Student: The target is the bacterial arginine repressor.

Target sequence: MSEGTNGAPASRAARQARIRDLVAAGHVSSQSELGQRLAEEGMAVSQGTLSRDLVEIGAVRGRDLEGNPCYTIPSGEHPSDVTTGSPAWTRLARLTRELCTGVQHNDSLVVLKTPPGAAQYFGSAIDKAGSAVILGTIAGDDTIALICARGIGADELADAFREMAETGAPAALLAHG

Starting minibinder: SPPRVLRLRLINPQDDEDVEEVKEVVRSILKSGYRLELEPDENSPDDPFMRRVYERLQRLISR

A model of the two together, with the target as the first chain:
């Protein structure tokens, strides 16, 4: 099948270029909003197509200057600014040194151990740091499972937490969200 | 003895494929007999994508 079928309204490349422009303007807070804007311009696509487009252009969910959710494309900014000087990342690293008593993993999950009663607090600190390499956490009383983002090895994420547990300093992997 | 209720926090799922990864983990935990509670969305409460994700995960957890 020809991949160059590009009549009006749009090819995939043209659509993704438009999505990049809309995201760069900083006014896209959801896929639903993005879909509506594209439809208004004659580029209506399914939600699944939008999700693929966002991944392919490297867009991630973040927050704007007012704290509202928005999509951003991390490029040309400070790729390591989260690792240097961010209070949330510095605090997470310190807490990991103080609270993380063990790190294990299998192929898809990282398991962190804590003192009894500390897992919810530690999980909240991970959430506030907001790493793009972690999709979510599941916390009990003394145990937290980390769900890895696609393309991130559980062994890599486990090593990052072991490093923070030993040093108290932010790990580069967690900052490159 | 420790409670058997686990708490799930979503951090940064980007698309439906990320959500499916989370759902597979949730299914595995529920099969193991744990109870799971989804923590409220404090980061993106008005985002329609995240609202739909929370609704889908809540249905999975509840049954």
């Amino acid at each position: 099948m020809s991949e160059g079928t590009n009549g009006a309204p749009a090819s995939r490349a043209a659509r993704q270029a438009r999505i990049r422009d809309l995201v760069a303007a900083g006014h896209v807070s959801s896929q639903s909003e993005l879909g509506q804007r594209l439809a208004e311009e004659g580029m209506a696509v399914s939600q699944g197509t939008l999700s693929r487009d966002l991944v392919e252009i490297g867009a991630v969910r973040g927050r704007d200057l007012e704290g509202n959710p928005c999509y951003t494309i991390p490029s040309g900014e400070h790729p390591s600014d989260v690792t240097t000087g961010s209070p949330a990342w510095t605090r997470l690293a310190r807490l990991t040194r103080e609270l993380c008593t063990g790190v294990q993993h299998n192929d898809s999950l990282v398991v962190l151990k804590t003192p009894p009663g500390a897992a919810q607090y530690f999980g909240s600190a991970i959430d506030k740091a907001g790493s793009a390499v972690i999709l979510g956490t599941i916390a009990g009383d003394d145990t937290i499972a980390l769900i890895c983002a696609r393309g991130i090895g559980a062994d890599e994420l486990a090593d990052a937490f072991r490093e923070m547990a030993e040093t108290g300093a932010p790990a580069a992997l967690l900052a490159h969200g | 003895s420790p409670p058997r209720v686990l708490r799930l926090r979503l951090i940064n799922p980007q698309d439906d494929e990320d959500v499916e990864e989370v759902k597979e983990v949730v299914r595995s935990i529920l099969k193991s007999g744990y109870r799971l509670e989804l923590e409220p969305d404090e980061n993106s409460p008005d985002d329609p994508f995240m609202r739909r994700v929370y609704e889908r995960l809540q249905r999975l957890i509840s049954r």

Tutor: All structures and binding effects here are model predictions, so experiments might show something different.

Student: The first trial changes the binder's arginine 7 to serine and asparagine 12 to threonine. What happens?

Tutor: Arg7 rests against target Gln120 and makes a backbone hydrogen bond with target Ala139; Asn12 makes one with target Leu135. The variant scores about level with the start, which remains the current lead. Ser7 hydrogen-bonds to Gln120, and Thr12 reaches target Ala132 and Ile134. Both backbone bonds survive, perhaps explaining the tolerance.

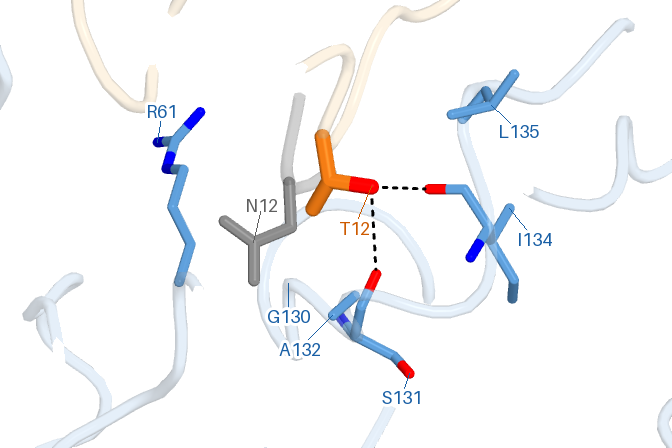
Asparagine 12 to threonine, with the old side chain gray, the new one orange, and target residues including Ala132, Ile134 and Leu135 blue. Dashes in these pictures mark polar contacts in a single prediction; only those that persist from model to model count as bonds in the text.

Student: What about isoleucine 11 to tyrosine with phenylalanine 49 to leucine?

Tutor: Ile11, in a binder loop, nestles among target Ile126, Asp127, Gly130, Ile134 and Gly136. Phe49, in the binder's second helix, has no consistent target partner. The calculation disfavors the pair. No reliable bound arrangement emerges, so although tyrosine may be too bulky, neither mutation can be singled out.

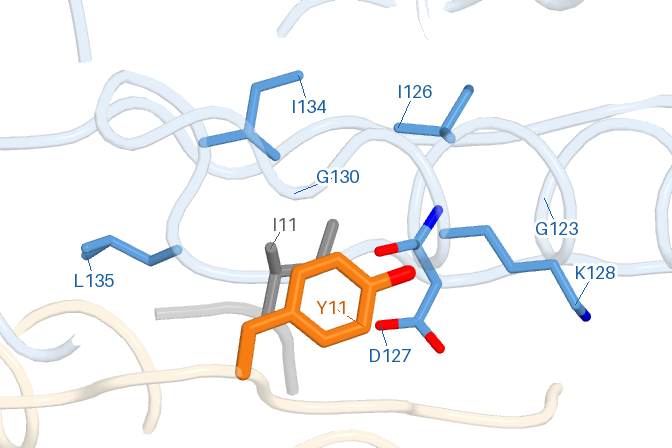
Isoleucine 11 to tyrosine, overlaid on the earlier pose beside target Ile126, Asp127 and Ile134.

Student: And arginine 7 to alanine with methionine 50 to tyrosine?

Tutor: Arg7, on the binder's first strand, meets target Gln120 and Ala139, while Met50, in its second helix, grazes target Arg61. This variant scores above the start and becomes the current lead. Ala7 keeps both partners, and Tyr50 lies against Arg61 and hydrogen-bonds to it. Binder Asp41 also gains a salt bridge to Arg61. Tyrosine's ring and hydroxyl plausibly suit arginine, but either mutation could supply the gain.

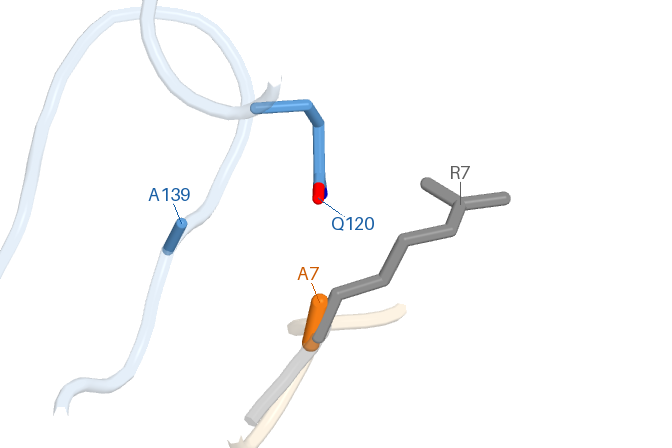
Arginine 7 to alanine, beside target Gln120 and Ala139.

Student: How does proline 13 to tyrosine fare?

Tutor: This binder loop proline leans on target Leu135. The mutation is predicted to impair binding and is dropped. Tyr13 only brushes Leu135 and target Arg61, suggesting that the large ring finds no snug place.

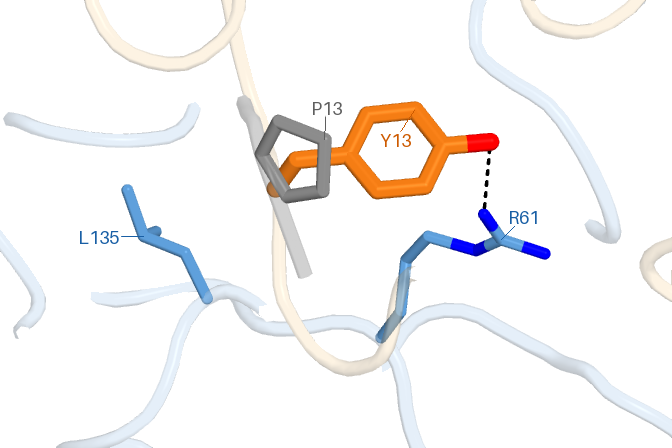
Proline 13 to tyrosine, near target Arg61 and Leu135.

Student: What does isoleucine 29 to phenylalanine do?

Tutor: Ile29, in the binder's first helix, scarcely reaches target Ile138 in the current lead. The calculation strongly favors the mutation, so it joins Ala7 and Tyr50 in the current lead. Phe29 settles against Ile138, and binder Val25 regains contact with target Leu109. The larger hydrophobic side chain probably fills space over the target's sheet that isoleucine leaves open.

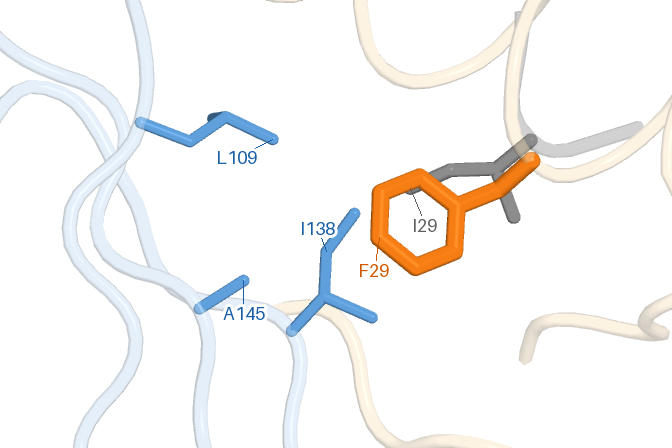
Isoleucine 29 to phenylalanine, with target Leu109, Ile138 and Ala145.

Student: Next, glutamine 14 to aspartate and aspartate 41 to asparagine?

Tutor: Both lie in binder loops. Gln14 skims target Gln31 and Tyr71, and Asp41 now lacks a steady partner. The pair scores below the current lead and is set aside. Asp14 only skims Gln31, and Asn41 makes no lasting contact. Binder Glu21 loses target Arg150 and binder Ser44 loses target Arg61, so the cost may be indirect.

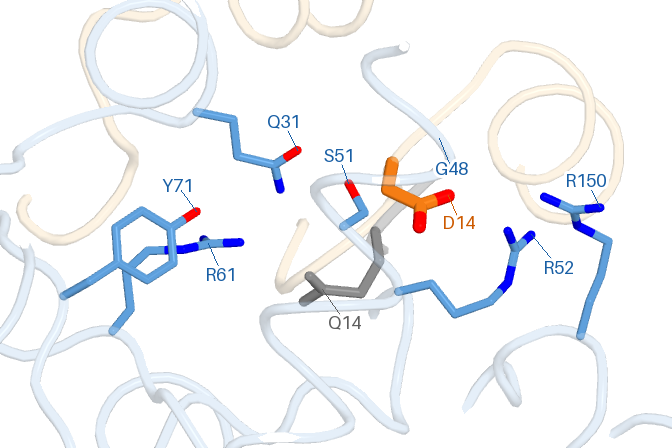
Glutamine 14 to aspartate, near target Gln31, Arg61 and Tyr71.

Student: How about alanine 7 to tyrosine with aspartate 18 to leucine?

Tutor: Binder Ala7 bonds through its backbone to target Ala139. Asp18, in the binder's first helix, touches target Leu135 and forms a salt bridge with target Arg150. Predicted binding is greatly impaired, and the variant cannot be placed reliably. Leucine cannot make that salt bridge, a plausible cause, though the tyrosine may also contribute.

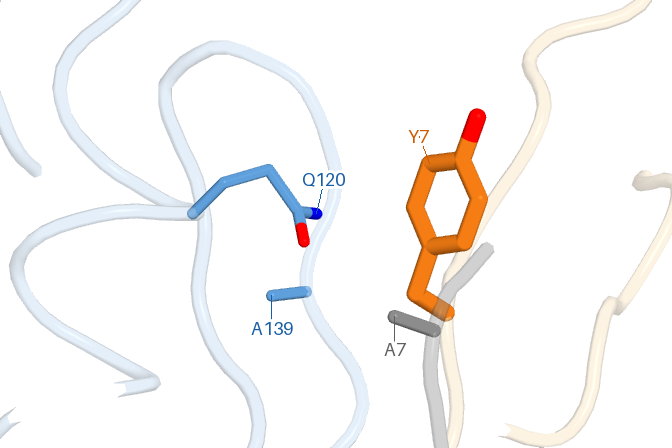
Alanine 7 to tyrosine, beside target Gln120 and Ala139.

Student: What comes of leucine 6 to proline and arginine 9 to isoleucine?

Tutor: On the binder's strand, Leu6 contacts target Ile138 and Ala139, while Arg9 lies along target Gly123 and Ser124 and pairs backbones with target Thr137. The variant scores far below the current lead. Pro6 makes only glancing contacts; Ile9 keeps the backbone bond and touches target Gly123 and Asp127. Proline lacks an amide hydrogen and may distort the strand, but its effect is not isolated.

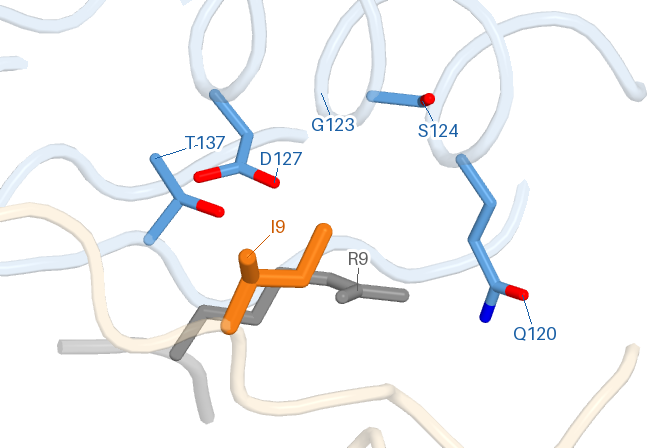
Arginine 9 to isoleucine, with target Gly123, Ser124, Asp127 and Thr137.

Student: And glutamate 55 to arginine?

Tutor: Glu55, in the binder's second helix, has no stable contact with the target. The calculation is essentially indifferent, and the current lead stands. Arg55 finds no partner either, which probably explains why reversing the charge matters so little.

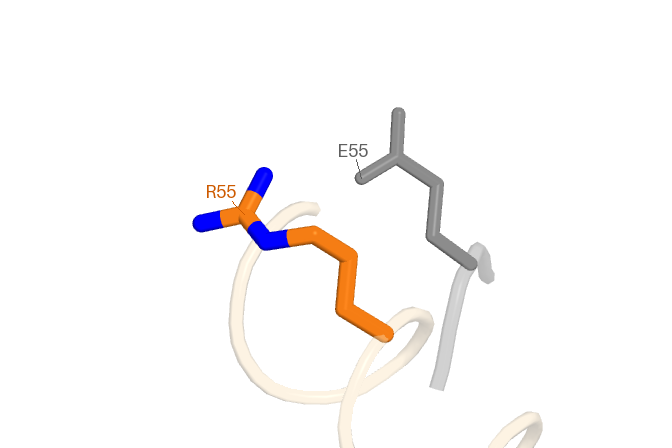
Glutamate 55 to arginine, with no target residue close enough to draw.

Student: What about valine 5 to threonine?

Tutor: Val5 sits on the binder's strand without steadily engaging the target. Predicted binding is about unchanged, so valine stays. Thr5 is likewise unengaged, and its similar branched shape probably suits the strand equally well.

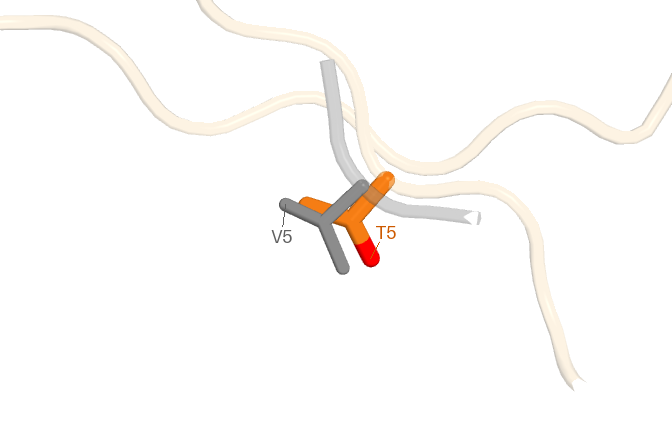
Valine 5 to threonine, with no target residue near enough to show.

Student: Suppose the mutations are arginine 9 to isoleucine and leucine 10 to alanine?

Tutor: Binder Arg9 meets target Gly123, Ser124 and Thr137, and its neighbor Leu10 lightly touches target Asp127, Leu135 and Gly136. The calculation strongly disfavors this pair. Both new residues bond to the Thr137 backbone, but binder Ile11 loses target Asp127, Gly130 and Ile134, suggesting a shifted strand. Both trials containing Ile9 fare badly, which casts suspicion on it, though each includes another mutation.

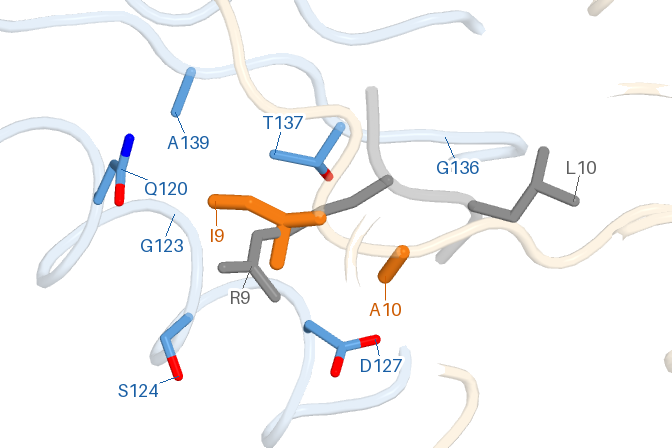
Arginine 9 to isoleucine and leucine 10 to alanine, with target Gly123, Asp127 and Thr137.

Student: How do asparagine 12 to threonine and tyrosine 50 to aspartate do?

Tutor: Binder Asn12 touches target Ala132 and hydrogen-bonds to the target backbone at Gly130, Ile134 and Leu135. Binder Tyr50 now just grazes target Arg61. The variant scores below the current lead. Asp50 forms a salt bridge with Arg61, while Thr12 trades the Gly130 bond for one to target Ser131, and binder Arg9 and Ile11 lose some packing. Those losses may outweigh the new bridge. Thr12 appears tolerated in the first trial, which points tentatively toward Asp50.

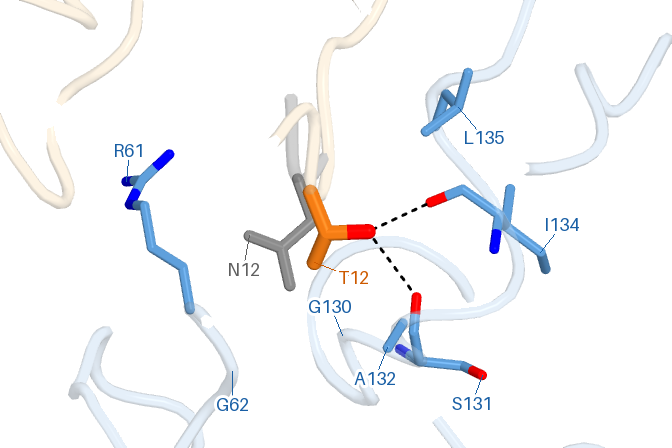
Asparagine 12 to threonine, among target Gly130, Ser131, Ala132 and Ile134.

Student: What about aspartate 15 to leucine with phenylalanine 29 to lysine?

Tutor: Asp15, in a binder loop, forms a salt bridge with target Arg150, and binder Phe29 covers target Ile138. These mutations are predicted to impair binding severely. No dependable pose emerges, but removing a charge partner and putting lysine on a hydrophobic patch could both be costly.

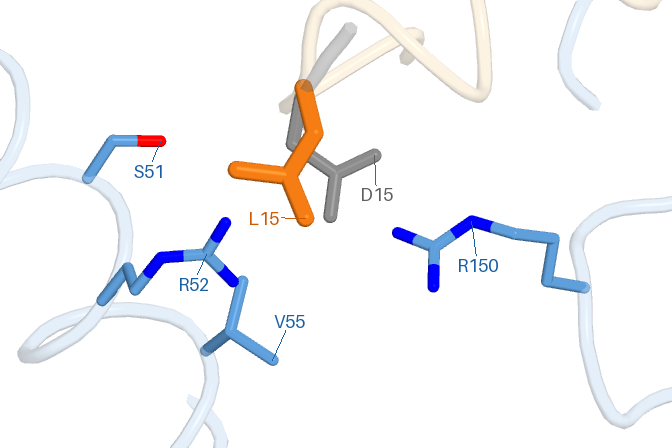
Aspartate 15 to leucine, near target Arg52, Val55 and Arg150.

Student: And phenylalanine 49 to leucine by itself?

Tutor: Binder Phe49 makes only faint contact with target Gln47. The mutation scores far below the current lead. Leu49 has no steady target partner, and binder Ile11 and Asn12 lose some contacts. Its own contacts do not explain so large a drop; the ring may support the binder's fold.

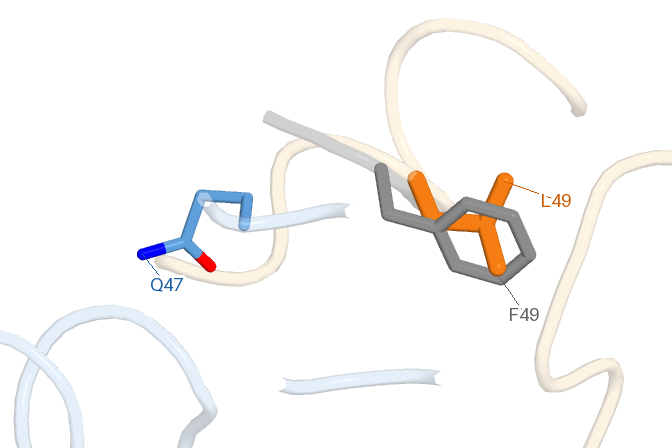
Phenylalanine 49 to leucine, near target Gln47.

Student: What happens with tyrosine 34 to phenylalanine?

Tutor: Tyr34 lies in a binder loop with no persistent target contact. The two versions score about alike, and the current lead is kept. Phe34 also stays clear of the target, so the hydroxyl seems dispensable.

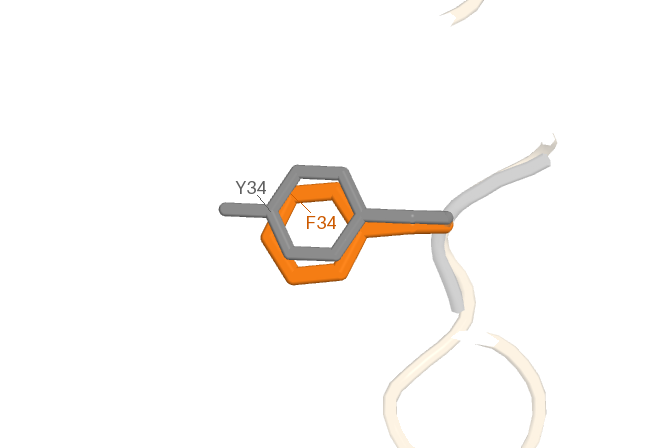
Tyrosine 34 to phenylalanine, with no target residue within drawing range.

Student: How about asparagine 12 to tryptophan and glutamate 21 to tyrosine?

Tutor: Binder Asn12 bonds to the target backbone at Gly130, Ile134 and Leu135, while Glu21, in the binder's first helix, rests against target Arg150. The pair is disfavored by the calculation. Trp12 spreads over target Val60, Arg61 and Gly130 through Ala132, and Tyr21 meets target Leu135 and Ile147. The added surface may not repay the lost Gly130 and Ile134 bonds or the lost acid beside Arg150.

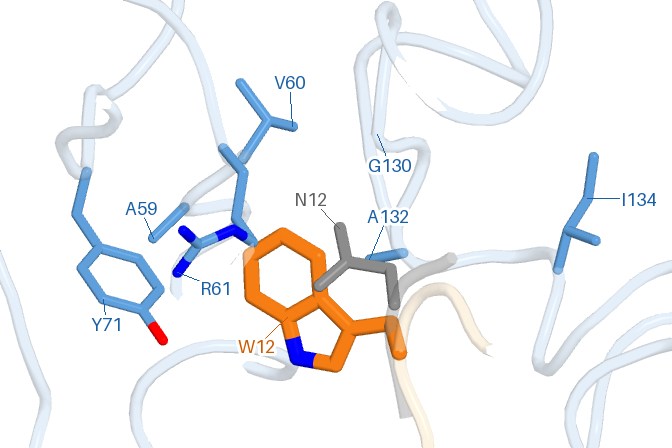
Asparagine 12 to tryptophan, with target Val60, Arg61, Gly130 and Ala132.

Student: What does isoleucine 11 to tryptophan do?

Tutor: Binder Ile11 fits between target Asp127, Gly130 and the stretch from Ile134 to Thr137. Predicted binding falls sharply. Trp11 retains Asp127, Gly130 and the backbone bond to target Leu135, and adds hydrogen bonds to target Arg61 and Ser131. However, it loses the packing along that stretch, and binder Asn12 loses much of its hold. The ring is probably too large for this niche.

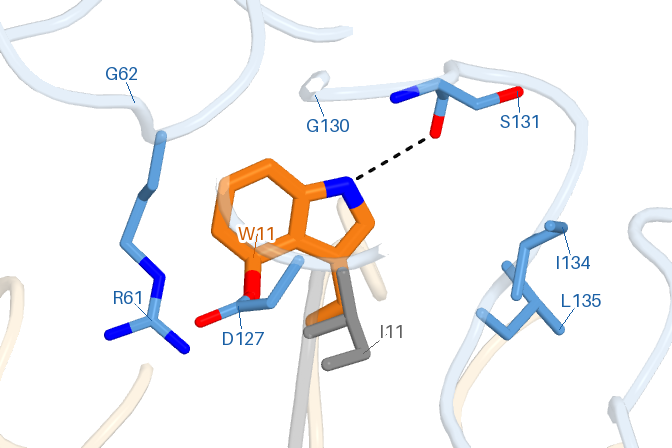
Isoleucine 11 to tryptophan, among target Asp127, Gly130, Ile134 and Leu135.

Student: And proline 13 to leucine?

Tutor: Binder Pro13 now only brushes target Leu135. The calculation shows no clear preference, so proline stays. Leu13 sits against Leu135, but binder Ile11 gives up its own packing there, possibly an even trade.

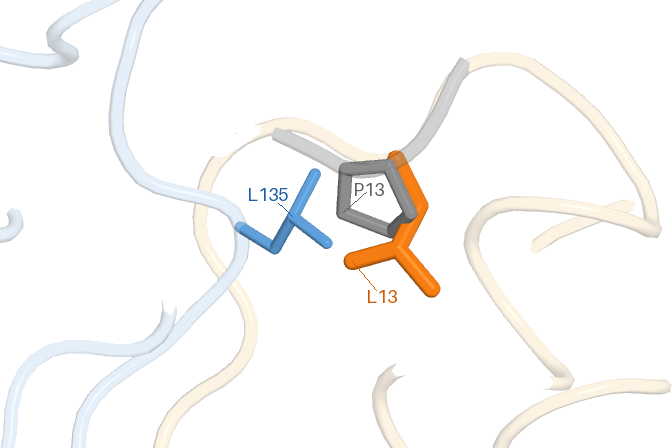
Proline 13 to leucine beside target Leu135, with the old binder overlaid on the new pose.

Student: Which design is best overall?

Tutor: The one carrying arginine 7 to alanine, isoleucine 29 to phenylalanine and methionine 50 to tyrosine. It scores far above the start, and its interface is predicted with confidence.

Its sequence: SPPRVLALRLINPQDDEDVEEVKEVVRSFLKSGYRLELEPDENSPDDPFYRRVYERLQRLISR

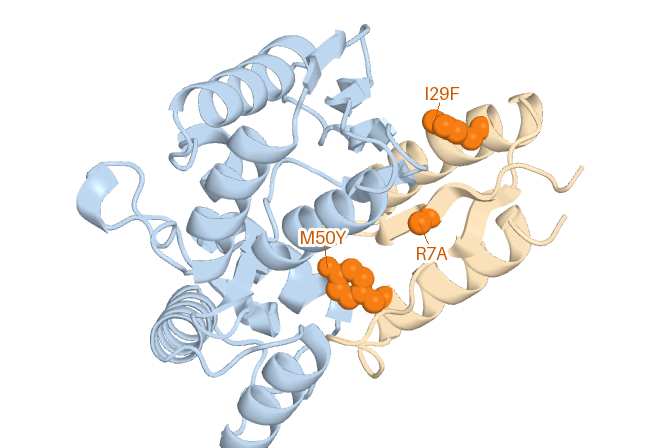
The whole final complex, with the target pale blue, the binder pale orange, and side chains that differ from the start as orange spheres.

Student: So what does this target want from a binder?

Tutor: The predictions favor a strand and loop that pair with the target's backbone at Ala139, Thr137 and Leu135, through binder positions 7, 9, 11 and 12. Alanine suffices at 7, while the best design keeps arginine at 9, compact hydrophobic isoleucine at 11 and hydrogen-bonding asparagine at 12.

They also favor hydrophobic cover over the target's sheet. Binder Leu6, Leu8 and Phe29 meet target Ile138, and binder Val22 and Val25 cover target Leu135, Leu109 and Ile147. Phenylalanine at 29 is the clearest single gain. The acidic binder residues Asp15, Glu17 and Asp18 complement target Arg150. Binder Phe49 is preferred over leucine despite its scant contact, and Tyr50 is favored together with Ala7.

The predictions argue against bulky aromatics at binder positions 11 and 13. With less certainty, because the mutations come in pairs, they also discourage proline at 6, isoleucine at 9, tryptophan at 12, lysine at 29, aspartate at 50 and removing the acids that face target Arg150.